Minibinder design against a Thiothrix DUF5329 domain-containing protein

Target sequence: MQRRLGWVFGLWILWSVPAWASDYQQEIKHLLNYIKTTDCDYQRNGLTYTGSEAVVHVQRKYDYFQAKINSAEDFVRLCATKSELTGQAYQVQCPNQAKQTSAAWLLKELQQFRQ

Starting binder, 63 residues: MTEKDRQEIYSLIRQIKEEAGGSYDPYGYFELNDVIESTPDPERVKEYLRNVLNLLKERRENQ

Co-folded model of the target and the binder:
Amino acid sequence: MQRRLGWVFGLWILWSVPAWASDYQQEIKHLLNYIKTTDCDYQRNGLTYTGSEAVVHVQRKYDYFQAKINSAEDFVRLCATKSELTGQAYQVQCPNQAKQTSAAWLLKELQQFRQ
Amino acid sequence: MTEKDRQEIYSLIRQIKEEAGGSYDPYGYFELNDVIESTPDPERVKEYLRNVLNLLKERRENQ
Repeated sequence: MQRRLGWVFGLWILWSVPAWASDYQQEIKHLLNYIKTTDCDYQRNGLTYTGSEAVVHVQRKYDYFQAKINSAEDFVRLCATKSELTGQAYQVQCPNQAKQTSAAWLLKELQQFRQ
Repeated sequence: MTEKDRQEIYSLIRQIKEEAGGSYDPYGYFELNDVIESTPDPERVKEYLRNVLNLLKERRENQ
């Protein structure tokens, strides 16, 4: 015995913008804060940066690419993956860990944030 | 930043553009401006630009 109220479905669909559509901007804010507050070394074209230095660069790329970014994955790919000048991938080295790419580091955090 | 620092930075930028083939690249100009504006220490700016130049030279030589 199923009761179906079709007009109730229409009301919710029309006025509820999915929260997940705005959630990628919250995901990006989380990733920016994750970079800012890290104890890891952030490496870009042979120089080493603190998290507070690195986040300035990544924020400037975010501002530049903002119209092309429709997901947190777009943010990582366009803003935090590689130098556009050299094509060299950004690297991260956390205390007592092997070096990894910035992209892999951030995508792991994104996956954890979503859980 | 001193005038000497500015002249050295401009010289490095000119060399980077020549090494990249002299063609205009809007993302390349953005990244050059970004490092200058976001890095207060001119010695770090110059080190960044020298590293970029060396990476571009190595890439060209390996082709």

The site on the target included a helical face running from Glu53 to Lys68, strand and loop residues from Arg44 to Tyr49, and a loop around Ser83 to Gln88. The binder met it with its second and third helices. All structures and effects on binding below came from prediction and are plausible estimates, not measurements. Each round made one replacement in the baseline, the best design up to that point.

Round 1. Asp34→Tyr replaced a residue in the binder's second helix that formed salt bridges with target Arg44 and Arg60 and a hydrogen bond with His57. The result was a predicted loss. The ring lay against target Val56, His57 and Arg60, which probably did not compensate for the missing polar bonds.

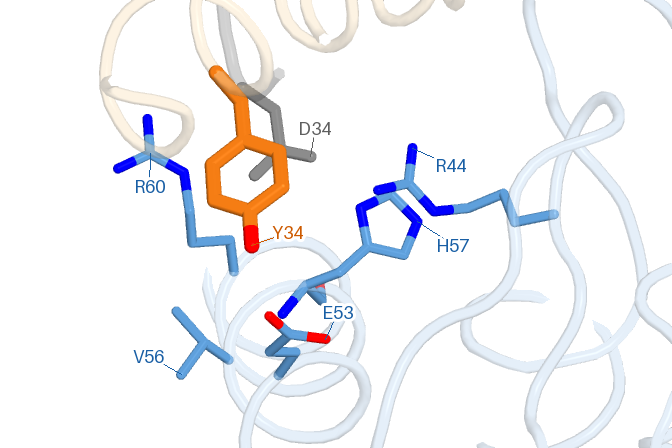
Asp34→Tyr near target Arg44, His57 and Arg60, with the old side chain gray, the new one orange and target residues blue. Each close-up shows one of several predicted models, with close polar atoms joined by dashes; the text follows the consensus of the predictions, so the two can differ.

Round 2. Glu37→Ala, further along that helix, removed a carboxylate paired with target Arg60. Predicted binding was about the same, and the baseline stood. Alanine still touched Arg60, and the salt bridge seemed dispensable, perhaps because binder Asp34 also paired with that arginine.

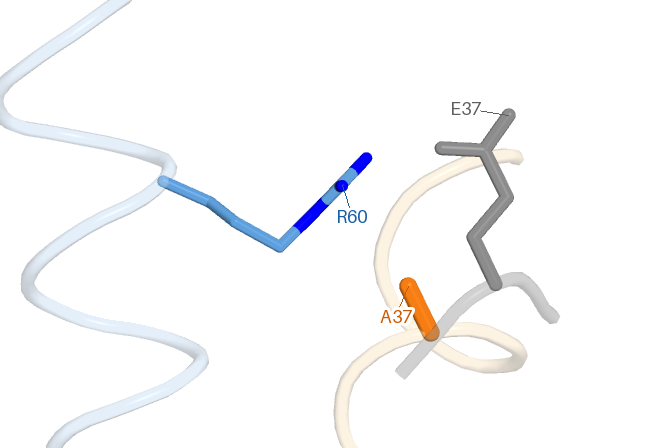
Glu37→Ala beside target Arg60.

Round 3. Leu55→Ile changed a third-helix residue that rested against target Asn45, Thr86 and Gln88. A large predicted gain followed, and this design became the baseline. Isoleucine touched the same residues, while binder Tyr48 gained a hydrogen bond to target Arg44 and binder Asn51 reached target Leu47. The helix may have seated better, although these small changes did not explain the size of the gain.

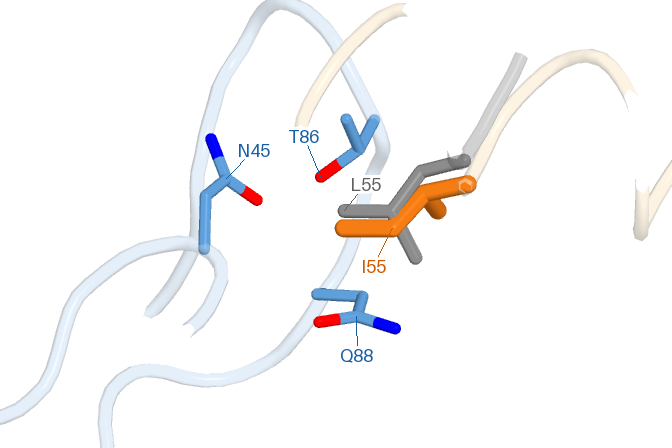
Leu55→Ile with target Asn45, Thr86 and Gln88.

Round 4. Tyr48→Glu exchanged a third-helix ring that lay against target Arg44 and Asn45 and hydrogen-bonded to both. This gave a predicted loss. Glutamate formed a salt bridge with target Arg44 and hydrogen bonds with Asn45 and Tyr49, but binder Asp34 lost its own bridge to that arginine. The acids may have competed for one partner, and the ring's broad surface was gone.

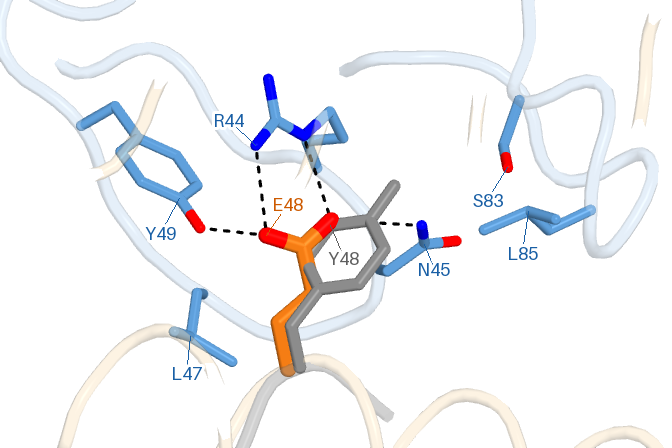
Tyr48→Glu near target Arg44, Asn45, Leu47 and Tyr49.

Round 5. Phe30→Gln replaced a second-helix ring nestled against target Arg60, Lys61 and Tyr64. The outcome was a predicted loss. Glutamine found no lasting contact, and binder Asp34 lost its bonds to target Arg44 and His57. The ring probably suited the neighbouring tyrosine and the long aliphatic stems of the basic residues.

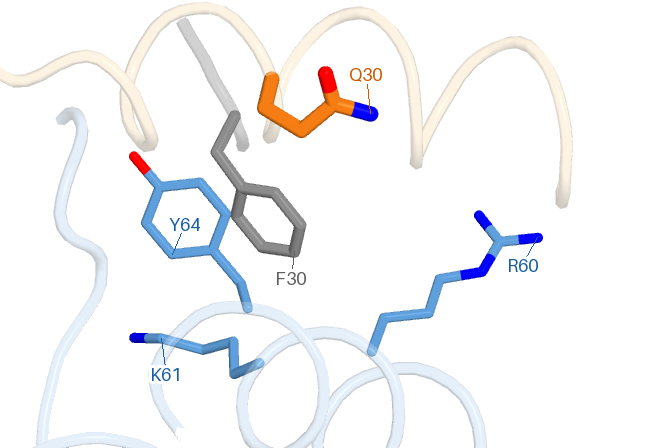
Phe30→Gln with target Arg60, Lys61 and Tyr64.

Round 6. Phe30→Ala cut the same ring, with its contacts to target Arg60, Lys61 and Tyr64, back to a methyl group. It also brought a predicted loss. Alanine appeared too short to reach that patch, and the contacts gained in round 3 disappeared.

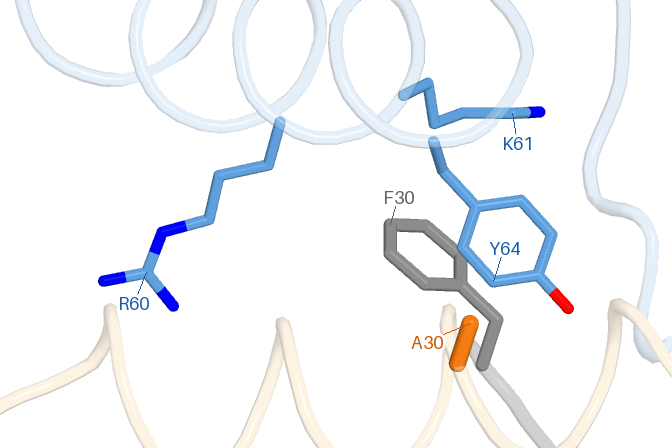
Phe30→Ala facing target Arg60, Lys61 and Tyr64.

Round 7. Asp34→Pro substituted the acid that linked target Arg44, His57 and Arg60. The predicted loss was large. Proline touched only Arg60, and binder Tyr48 and Asn51 lost contacts too. Besides offering no polar side chain, proline lacks a backbone NH and may have distorted the helix.

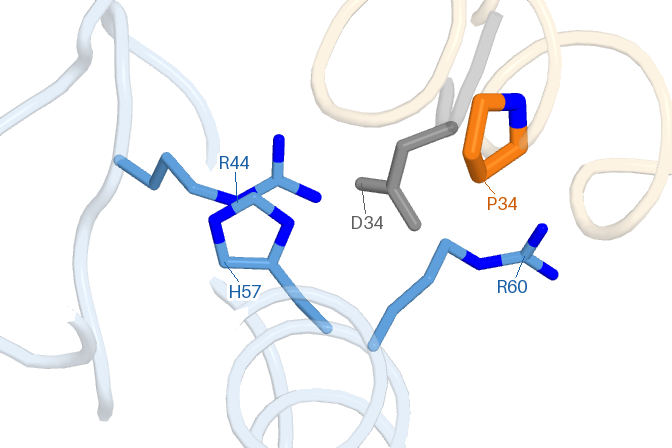
Asp34→Pro near target Arg44, His57 and Arg60.

Round 8. Tyr27→Glu altered a second-helix residue that touched target Tyr64, Phe65 and Glu84 and hydrogen-bonded to Lys68. It produced a predicted gain and joined Ile55 in the baseline. Glutamate gave up Tyr64, stayed against Phe65 and Glu84, and formed a salt bridge with Lys68. Binder Tyr24, in a loop, now leaned on target Leu85 and hydrogen-bonded to its backbone, while binder Glu31 lost its bond to that backbone. The charge pair, the new loop contact or both could have been responsible.

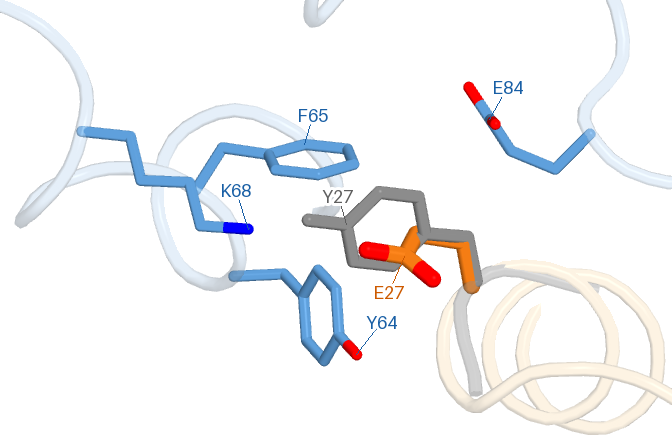
Tyr27→Glu with target Tyr64, Phe65, Lys68 and Glu84.

Round 9. Asp34→Asn put a neutral amide in place of the acid bonded to target Arg44, His57 and Arg60. The prediction was essentially unchanged, so aspartate stayed. Asparagine made no salt bridges but hydrogen-bonded to His57 and Arg60, and binder Glu37 and Ser38 picked up contacts with the target helix. Compact shape and hydrogen bonding seemed to matter more here than charge.

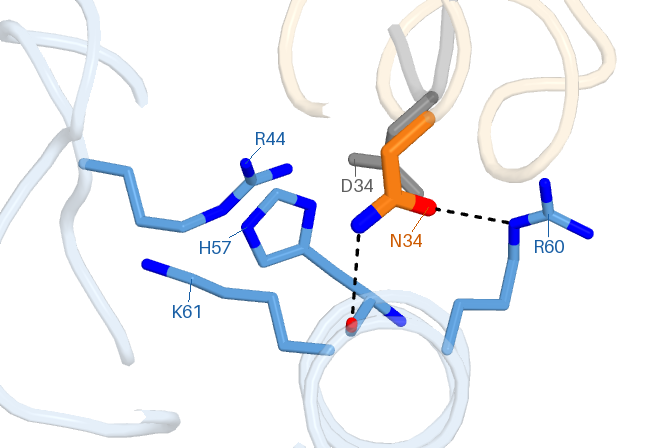
Asp34→Asn near target Arg44, His57 and Arg60.

Round 10. Phe30→Gln was tried on the baseline that now carried Glu27, again removing the ring from target Arg60, Lys61 and Tyr64. This time there was no clear predicted gain or loss, and phenylalanine was retained. Glutamine reached Tyr64, and binder Glu31 formed a salt bridge with target Lys61. These contacts may have offset the missing ring, suggesting that the cost of a replacement depended on its neighbours.

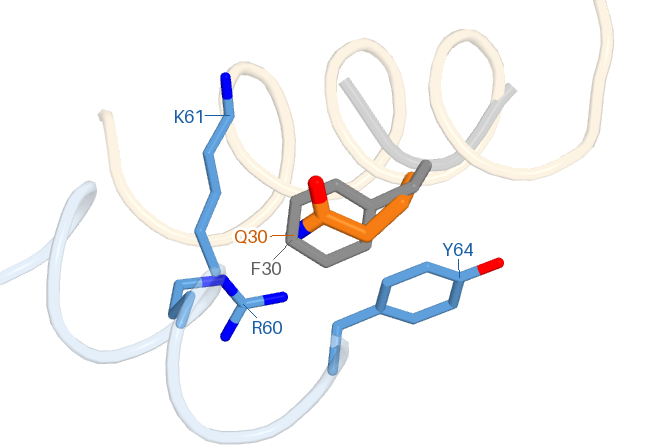
Phe30→Gln in the Glu27 design, with target Arg60, Lys61 and Tyr64.

Round 11. Ile55→Met placed a longer, flexible side chain where isoleucine met target Asn45, Thr86 and Gln88. Predicted binding held level, and isoleucine remained. Methionine kept the same partners, so isoleucine's branching was evidently not required. The contacts left it unclear why leucine had fared worse.

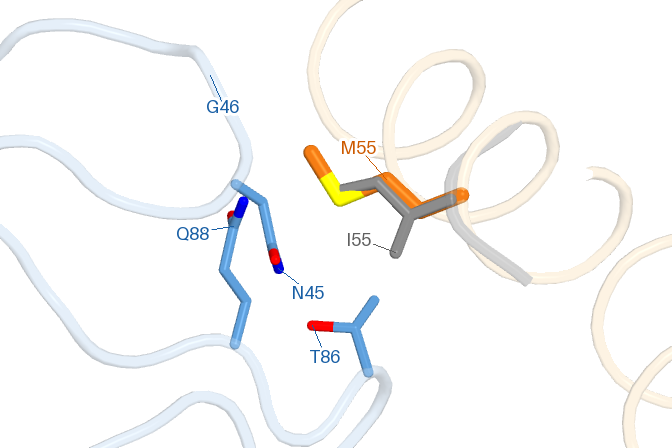
Ile55→Met with target Asn45, Thr86 and Gln88.

Round 12. Glu31→Asn shortened and neutralized a second-helix residue that lay along target Ser83, Glu84 and Leu85, hydrogen-bonding to Ser83 and the Glu84 backbone. A large predicted loss resulted. Asparagine held no stable contact and the binder shifted, with its Tyr24 leaving target Leu85 for Tyr64 and its Pro26 meeting target Tyr64 and Phe65. Glutamate's reach and hydrogen bonds had probably anchored the binder to the loop.

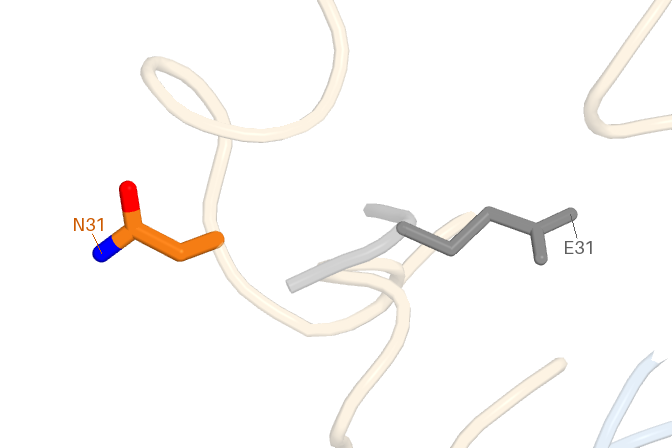
Glu31→Asn, with the old binder laid onto the new pose and no target residue close enough to draw.

Round 13. Phe30→Val put a small, branched hydrophobic residue in place of the ring against target Arg60, Lys61 and Tyr64. It registered as a predicted loss. Valine touched only Tyr64, and binder Glu27 lost its salt bridge with target Lys68. Hydrophobicity alone was apparently not enough, and valine's low helix propensity may have added to the cost.

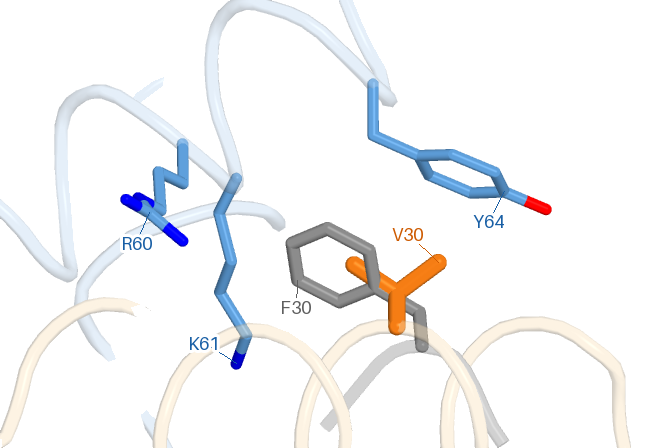
Phe30→Val with target Arg60, Lys61 and Tyr64.

Round 14. Asn51→Asp changed a third-helix amide that hydrogen-bonded to the backbone of target Asn45 and touched target Leu47. It led to a large predicted loss. Aspartate kept the Leu47 contact but not the hydrogen bond. The amide had probably donated to a backbone carbonyl, which a charged carboxylate cannot do.

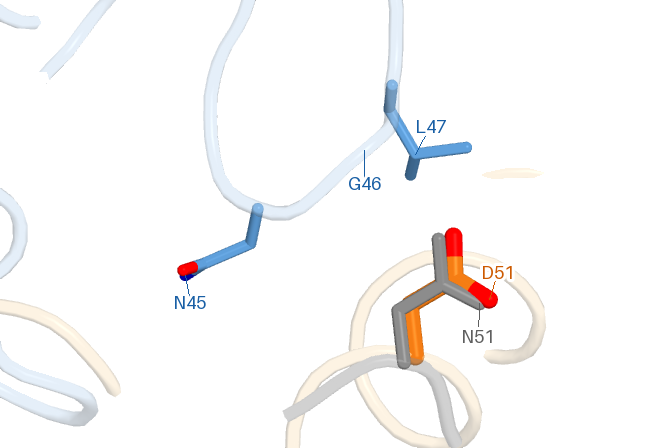
Asn51→Asp beside target Asn45, Gly46 and Leu47.

Round 15. Leu32→Ile reshaped a second-helix side chain in contact with target Leu85. It made little predicted difference and was not carried forward. Isoleucine preserved the hydrophobic contact. Binder Tyr24 let go of target Leu85 at no evident cost, hinting that it contributed little.

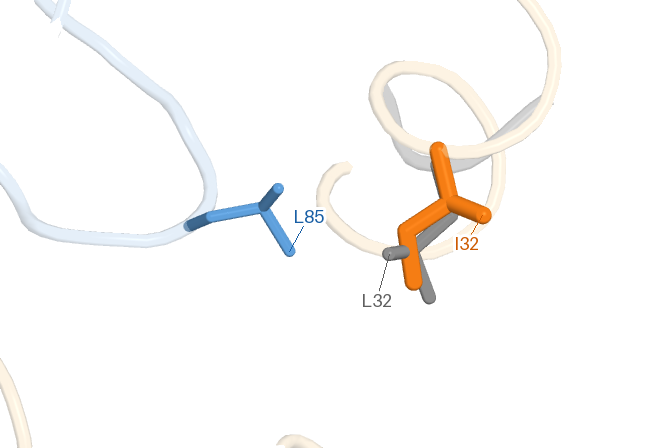
Leu32→Ile against target Leu85.

Round 16. Asp34→Tyr was repeated on the current baseline, where aspartate still bonded to target Arg44, His57 and Arg60. Here the predicted loss was large. Tyrosine lay against His57 and Arg60 without polar bonds, and binder Tyr48 lost its hold on target Arg44. As in round 1, a bulky ring seemed ill suited to this polar cluster.

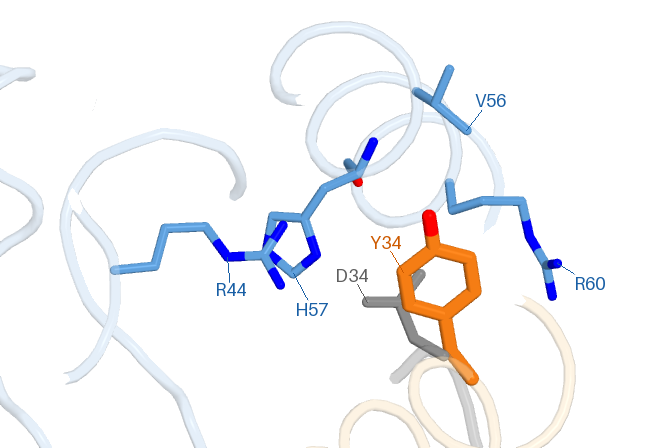
Asp34→Tyr near target Arg44, Val56, His57 and Arg60.

Round 17. Arg59→Gly removed a side chain late in the third helix that hydrogen-bonded to the backbone of target Thr86. The design suffered a large predicted loss. Glycine made no persistent contact, and binder Tyr24 lost its hydrogen bond to the target Leu85 backbone. Both the missing bonds and glycine's tendency to loosen helices could have contributed.

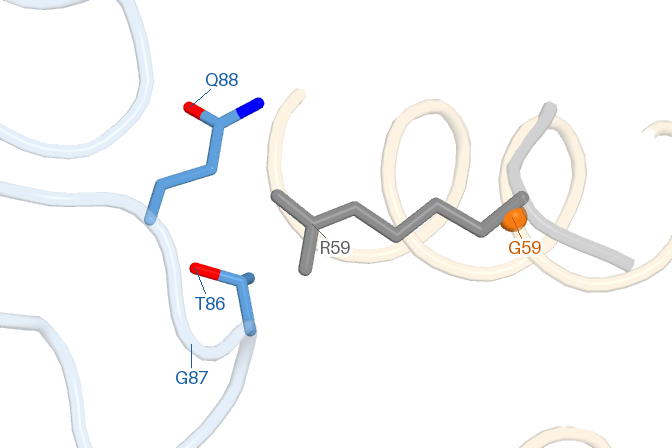
Arg59→Gly near target Thr86, Gly87 and Gln88.

The best design was the one from round 8, carrying Leu55→Ile and Tyr27→Glu. It showed a large predicted gain over the start and a confidently modelled interface.

Final binder: MTEKDRQEIYSLIRQIKEEAGGSYDPEGYFELNDVIESTPDPERVKEYLRNVLNILKERRENQ

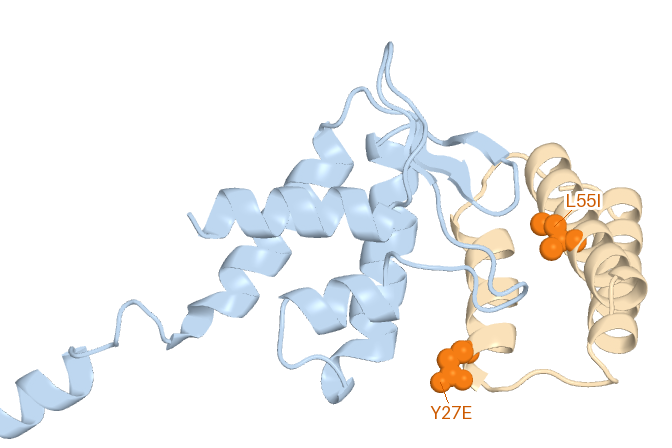
The final complex, with the target pale blue, the binder pale orange and the side chains that differ from the start as orange spheres.

The predictions favored a binder that hydrogen-bonded to the target's loops, through Glu31 to Ser83 and the Glu84 backbone, Asn51 to the Asn45 backbone, and Arg59 to the Thr86 backbone. Between those loops, binder position 55 did best with isoleucine or methionine. Binder position 48 preferred tyrosine to glutamate against target Arg44 and Asn45.

Along the target helix, the predictions favored glutamate at binder position 27 facing Lys68, phenylalanine at 30 against Arg60, Lys61 and Tyr64, and a compact aspartate or asparagine at 34 beside His57 and Arg60. Glutamine matched phenylalanine at 30 only in the Glu27 design. Binder position 37 tolerated alanine, and 32 accepted leucine or isoleucine.

The binder replacements to avoid, by these predictions, were alanine or valine at 30, asparagine at 31, tyrosine or proline at 34, an acid at 48 or 51, and glycine at 59.